The target is a DUF370 domain-containing protein from Thermotogales.

Target sequence: MSEAVARINENVYIVRDRVIAVIPITSTVSRRIRASSQLGGKMVNLSYGKECKSIVFMDSGHSLLLAEPALEVRKKIWG

Starting nanobody, numbered sequentially along the chain: DVQLVESGGGLVQPGGSLRLSCAASGFVFSIKAMGWFRQAPGKEREFIGAISRTNAIMFYAVSVKGRFTISRDNSKNTLYLQMNSLRPEDTAVYYCAAGWELTSEQELYDYWGQGTLVTVSS

Modelled complex:
């Protein structure tokens, strides 16, 4: 039951089967993503004040900005 | 007529658990993001957590630190908050809220319930 839900950190939980992709953020990529996502309203900053290091794309269209590196996030989602 | 009605509040001992429900009517529940907020006496309303239109994305305020779980049942038009390991500082009126965006910002929620009181006695 709880195996379907990934705990990314103490505050963020997502369902593994609803994740499309996890990619790393660079400073250049961060600027482009910020500009392109503002109109959609589906970008959620979940870094809790820290530098964003990864993005999770959900099948709902949401983009989740996380402070954890992409490799760490991929491990929590796909093992 | 839009309504959000919280229930399940009450008196509980420290370390105890409660499950709150929020029954929704008058709008299409399944297209709204939902949030839980609380307001202790003399304090500002505080974000607790939010959930997307489905059970796919949930995030929480640091203050609840893994003790609370949000879920929803779109077939019953109901939002839930499971509260475990309750502490006296969790004493507050708890509100559910509905909006278009998945967010911690209370100003972005369109509809609000009347609240249900949770008292954690020490």

None of these binders was made or assayed; structures and outcomes alike are computed.

The first candidate has glycine in place of the binder's Phe59, in CDR2, and lysine in place of Glu101, in CDR3. Phe59 rests against the target's Val44 and Leu46, while Glu101 only grazes its Gly41. The predicted outcome is a large loss of affinity, and no reliable bound arrangement emerges. Removing a ring from a hydrophobic patch is a plausible cause, although the charge reversal may contribute. The starting design remains the parent, the best design so far and the basis of the next candidate.

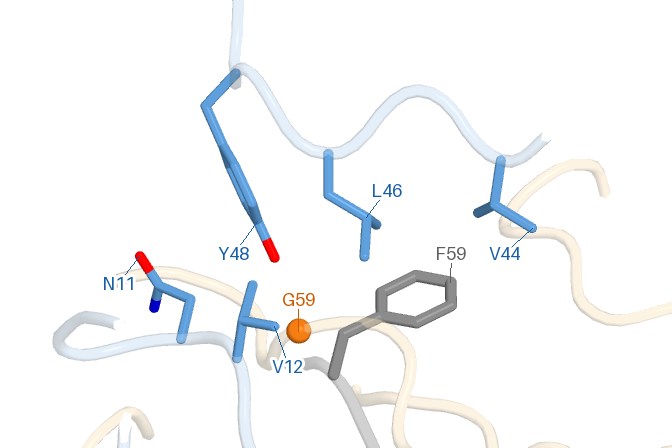
Glycine in place of Phe59, laid onto the parent's pose near target Val44 and Leu46, with the old side chain gray, the new residue orange and target residues blue. Here and below, any dashes link polar atoms that lie close in one sampled model; some don't hold up in repeat predictions, and the text doesn't count them.

The second candidate puts arginine in place of the binder's Met58, a CDR2 residue that lies against target Tyr13 and shares a backbone hydrogen bond with it. With arginine installed, the binder is expected to prove far inferior, and it cannot be placed on the target with confidence. Arginine can make the same backbone bond, so the contacts do not readily explain so large a drop.

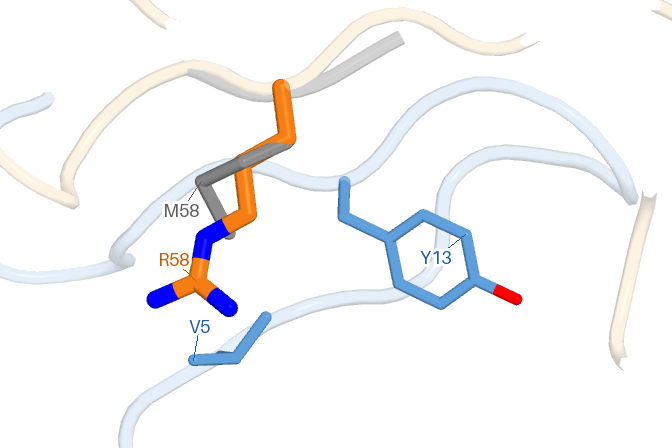
Arginine in place of binder Met58, laid onto the parent's pose beside target Val5 and Tyr13.

Next comes tyrosine in place of Leu102, a CDR3 residue that touches the target's His62. This candidate is predicted to be a much poorer binder than the parent. Its position on the target is uncertain, but a rigid ring with a polar hydroxyl may fit badly where the smaller leucine sits.

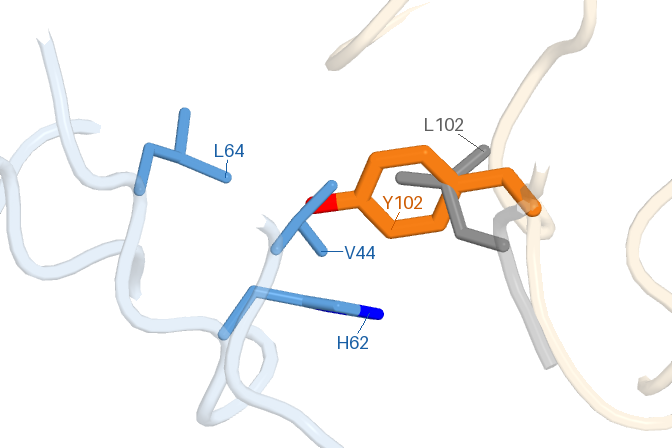
Tyrosine in place of Leu102, laid onto the parent's pose near target Val44, His62 and Leu64.

The fourth candidate carries leucine in place of Ile57, in CDR2, and aspartate in place of Glu101. Ile57 nestles among the target's strand residues Ile14, Met58, His62 and Leu64, whereas Glu101 just brushes target Gly41. The prediction is a large loss of affinity, with no dependable complex. Moving the isoleucine's branch point may spoil a close fit, though the two substitutions cannot be judged separately.

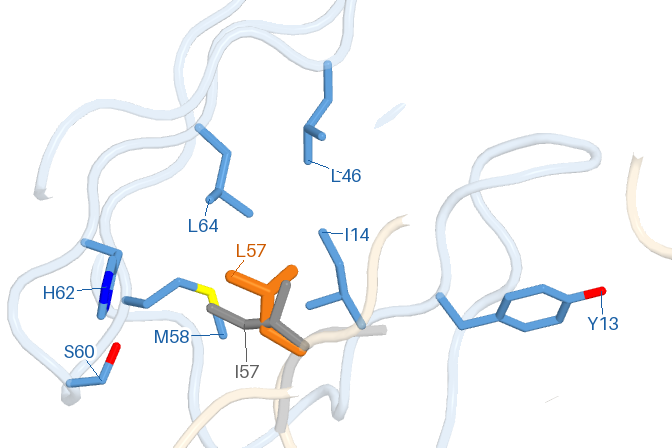
Leucine in place of Ile57, among target Ile14, Met58, His62 and Leu64.

The fifth candidate has threonine in place of Trp100, a CDR3 residue with no consistent target contact. With threonine installed, the nanobody is predicted to be a superior binder. Threonine makes no lasting contact either, so the contacts leave the gain unexplained; perhaps a smaller side chain lets the loop settle more easily. This candidate becomes the parent.

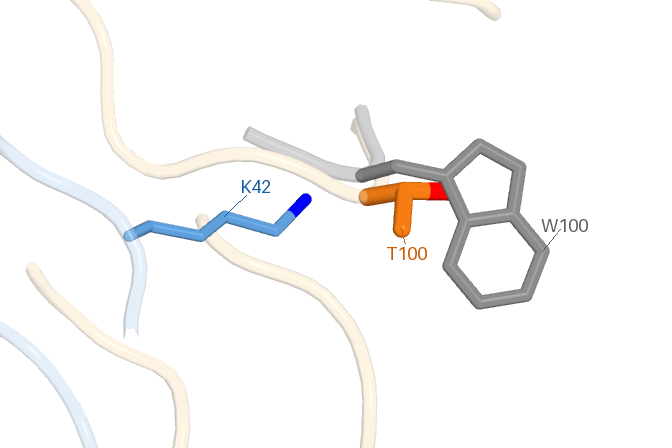
Threonine in place of Trp100, shown with target Lys42.

Tyrosine now goes in place of Ala56, in CDR2. The alanine forms a backbone hydrogen bond with target Val15 and sits against the target's helical Arg18. The computed result is a much poorer binder than the parent, without a well-defined pose. Where two backbones approach so closely, there is probably room for a methyl group but not an aromatic ring.

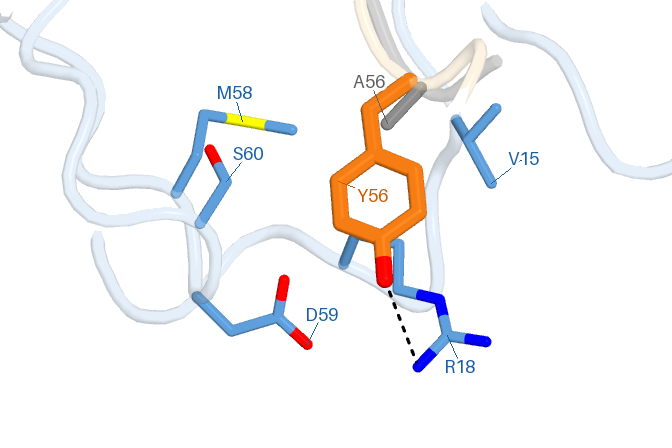
Tyrosine in place of Ala56, near target Val15 and Arg18.

The seventh candidate has asparagine in place of the binder's Met58 and tryptophan in place of Phe59. In the parent, the methionine pairs with target Tyr13, and the phenylalanine covers target Val12, Val44 and Leu46. The predicted outcome is a steep loss of affinity, and the binding geometry is unresolved. Tryptophan may be too bulky for the patch, and asparagine is generally less suited to an extended strand; either could be responsible.

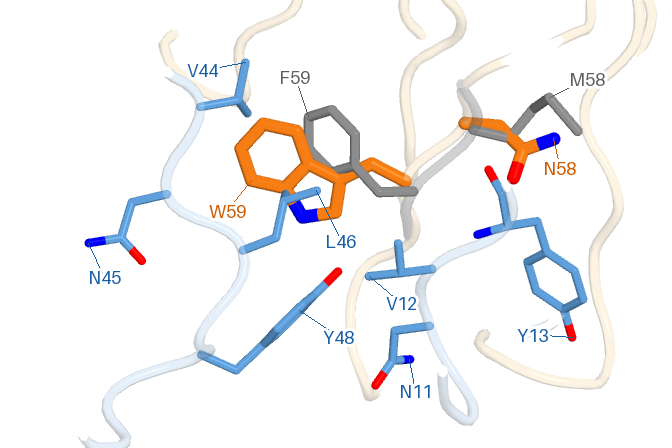
Asparagine in place of binder Met58 and tryptophan in place of Phe59, laid onto the parent's pose near target Tyr13, Val44 and Leu46.

The eighth candidate puts methionine in place of Ile57, within the cluster of target Ile14, Met58, His62 and Leu64. With this substitution, the binder is expected to be far inferior, and no convincing complex forms in the model. Methionine is also hydrophobic, but it is longer, unbranched and more flexible, which suggests that this site selects for shape as well as nonpolar character.

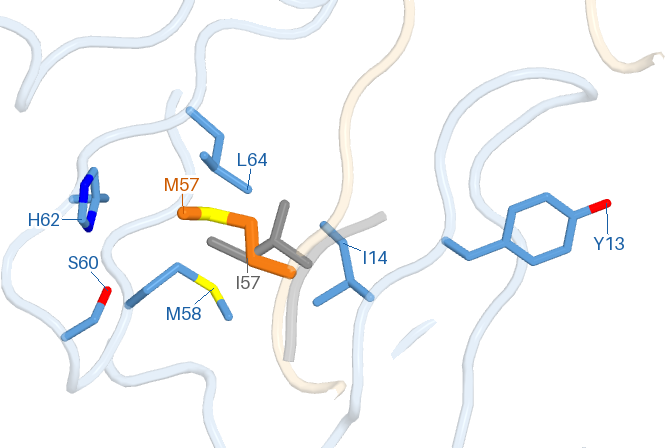
Methionine in place of Ile57, among target Ile14, Met58, His62 and Leu64.

The ninth candidate has arginine in place of both the binder's Met58, which lies on target Tyr13, and Glu101, which has no regular partner in this parent. It is predicted to be a better binder than the parent. Arg58 keeps the backbone bond to Tyr13 but loses the packing, Arg101 settles against target Gly41, and binder Ala56 gains packing against target Val15.

Arg58 fared very badly in the second candidate, so its effect appears to depend on the rest of the binder, which now includes Thr100 and Arg101. Both arginines are carried forward in the new parent.

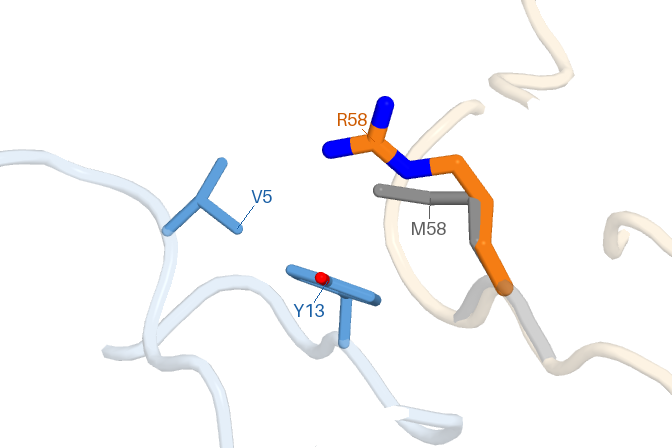
Arginine in place of binder Met58, beside target Val5 and Tyr13.

The tenth candidate restores methionine in place of Arg58, which holds target Tyr13 only through the backbone. The predicted outcome is essentially no change in affinity. Methionine regains the packing on Tyr13, while binder Arg53 comes close to the similarly charged target Lys42. Since either residue serves at position 58 here, the preceding gain probably comes from Arg101. The parent keeps Arg58.

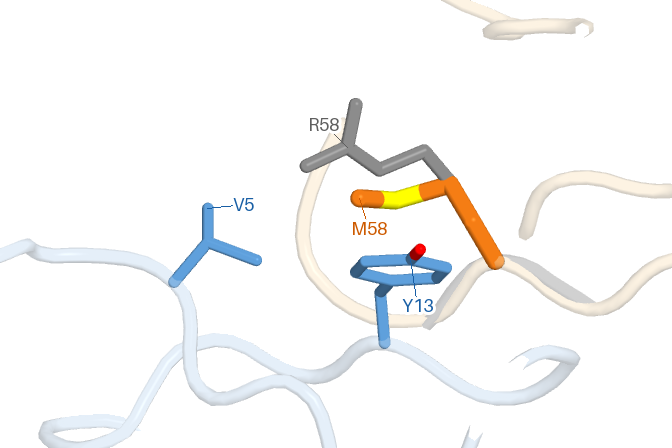
Methionine in place of Arg58, beside target Val5 and Tyr13.

Next, serine goes in place of Phe59, the binder's ring over target Val12, Val44 and Leu46. With serine installed, the binder is predicted to be far inferior and has no trustworthy pose. A small polar side chain presumably leaves these hydrophobic residues uncovered.

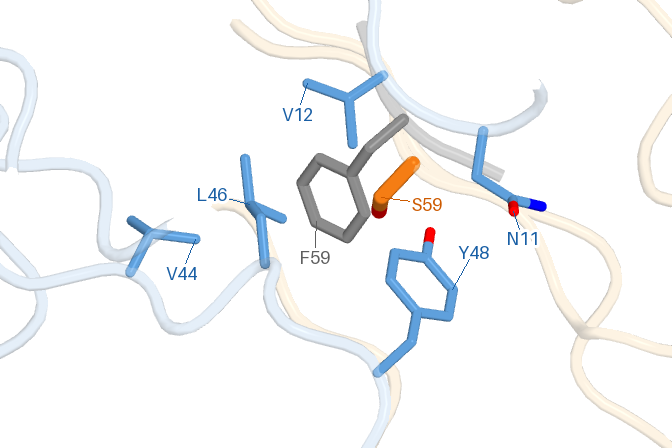
Serine in place of Phe59, near target Val12, Val44 and Leu46.

The twelfth candidate combines valine in place of Arg58, the backbone partner of target Tyr13, with methionine in place of Leu102, which now touches target Val44 as well as His62. It is modelled as a much poorer binder than the parent, with no settled placement. Methionine may match the surface less well than leucine, or valine may disturb CDR2; the pair does not reveal which.

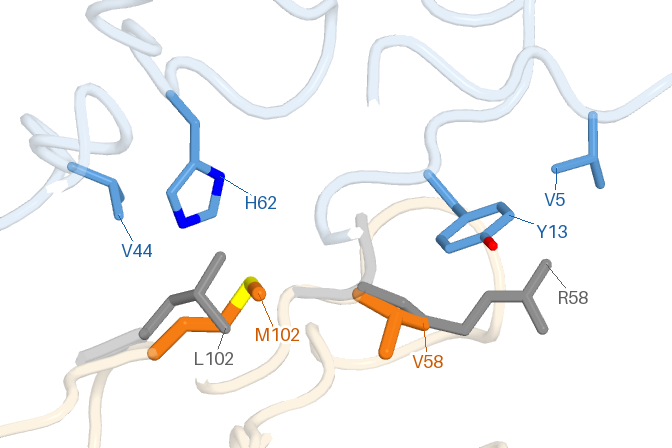
Valine in place of Arg58 and methionine in place of Leu102, laid onto the parent's pose near target Tyr13, Val44 and His62.

The thirteenth candidate has only asparagine in place of Leu102, against target Val44 and His62. The prediction is a large loss of affinity, and the new contacts cannot be assigned. Asparagine is close to leucine in outline, so the likely cost is burying a polar amide where a hydrocarbon sat.

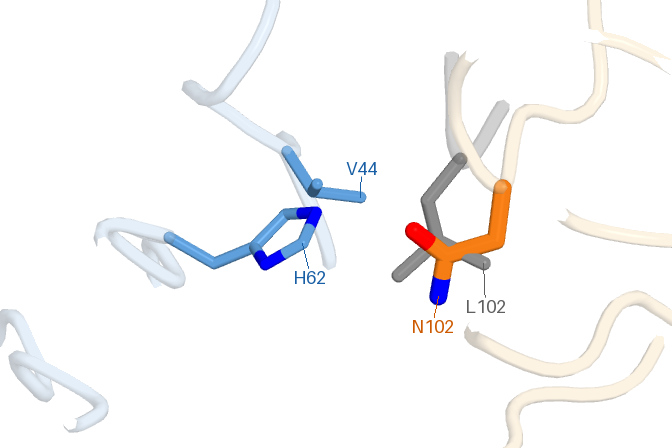
Asparagine in place of Leu102, laid onto the parent's pose near target Val44 and His62.

Valine is then tried in place of Ile57, which in this parent contacts the target's Met58, His62 and Leu64. With valine installed, the binder is expected to prove far inferior, and its pose is uncertain. Valine retains the branching of isoleucine but lacks one carbon, so filling this site apparently requires the full length.

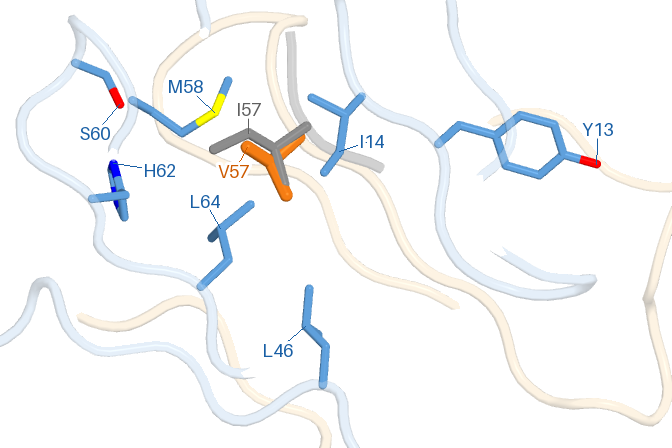
Valine in place of Ile57, among target Met58, His62 and Leu64.

The fifteenth candidate has methionine in place of Phe59, over target Val12, Val44 and Leu46. It is predicted to bind much more poorly than the parent and yields no reliable complex. A flexible hydrophobic chain seems unable to replace the broad, flat face of the ring.

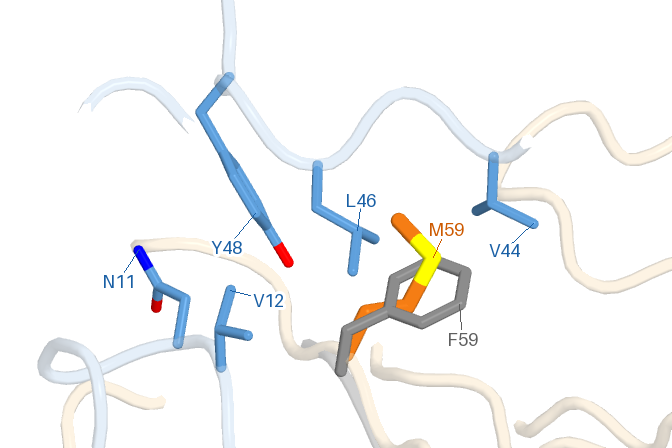
Methionine in place of Phe59, near target Val12, Val44 and Leu46.

The sixteenth candidate puts aspartate in place of Thr54, a CDR2 residue with no persistent target contact. The predicted outcome is a gain of affinity. Asp54 forms a salt bridge with target Arg18, although it also approaches the negatively charged target Asp59. The attraction probably outweighs the repulsion, and no established contact is sacrificed. This candidate becomes the parent.

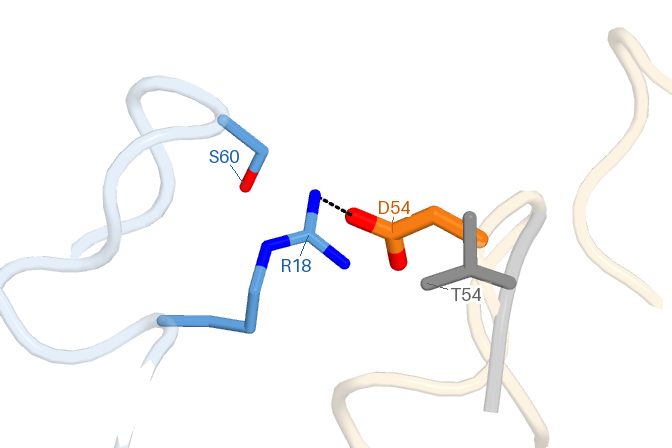
Aspartate in place of Thr54, near target Arg18 and Ser60.

The seventeenth candidate has valine in place of Ile57 and tyrosine in place of Leu102. The isoleucine meets target Ile14, Met58, His62 and Leu64, and the leucine meets target Val44 and His62. With both installed, the binder is predicted to be far inferior and cannot be positioned reliably. Each substitution was damaging alone in an earlier parent, and Asp54 evidently cannot make up for the pair.

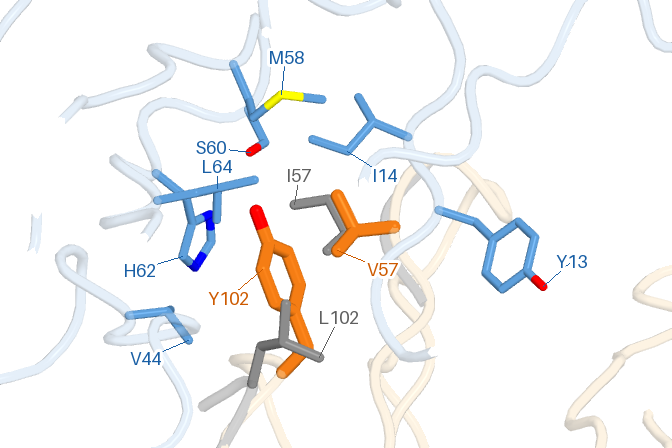
Valine in place of Ile57 and tyrosine in place of Leu102, near target Ile14, Val44, His62 and Leu64.

The eighteenth candidate carries aspartate in place of Phe59, which covers target Val12, Val44 and Leu46, and histidine in place of Arg101, which leans on target Gly41. It is computed to be a much poorer binder than the parent, with no clear bound arrangement. A charge on the hydrophobic patch is probably costly, though losing the arginine may add to the damage.

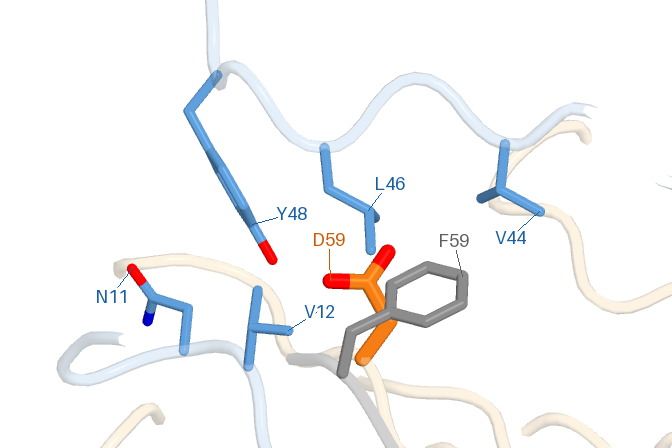
Aspartate in place of binder Phe59, laid onto the parent's pose near target Val12, Val44 and Leu46.

The best design overall is the sixteenth candidate, which carries Asp54, Arg58, Thr100 and Arg101. It is predicted to bind far better than the starting nanobody, and its interface is modelled with confidence.

Final sequence: DVQLVESGGGLVQPGGSLRLSCAASGFVFSIKAMGWFRQAPGKEREFIGAISRDNAIRFYAVSVKGRFTISRDNSKNTLYLQMNSLRPEDTAVYYCAAGTRLTSEQELYDYWGQGTLVTVSS

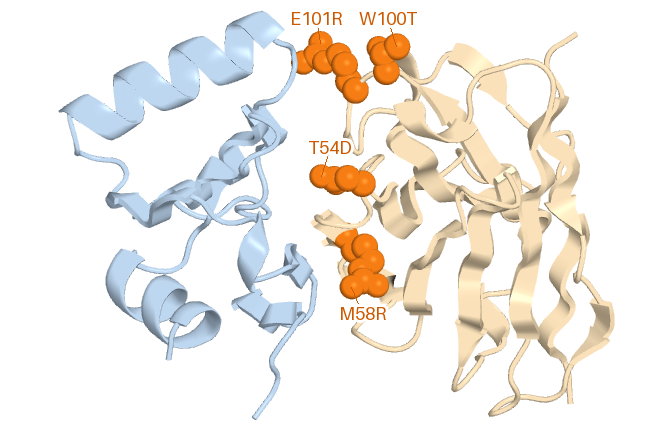
The final complex, with the target pale blue, the binder pale orange and the side chains that differ from the start as orange spheres.

The predictions favor a binder that pairs its backbone with the target's, joining binder Ala56, Arg58 and Tyr60 to target Val15, Tyr13 and Asn11. Framework residues Val62 and Lys65 add contacts with target Tyr48 and Glu10, although neither they nor Tyr60 were varied. Three hydrophobic binder side chains appear to carry the interface: isoleucine at 57 against the target's strands, phenylalanine at 59 over target Val12, Val44 and Leu46, and leucine at 102 against target Val44 and His62. Every candidate that alters one of them, even conservatively, is predicted to bind far worse.

Around this core, the predictions favor aspartate at binder position 54 to meet target Arg18, threonine over tryptophan at 100, and arginine at 101 against target Gly41. Position 58 accepts methionine or arginine once Thr100 and Arg101 are present. The changes to avoid are bulk at 56, polar residues on the hydrophobic contacts, and departures in size or shape at 57, 59 and 102.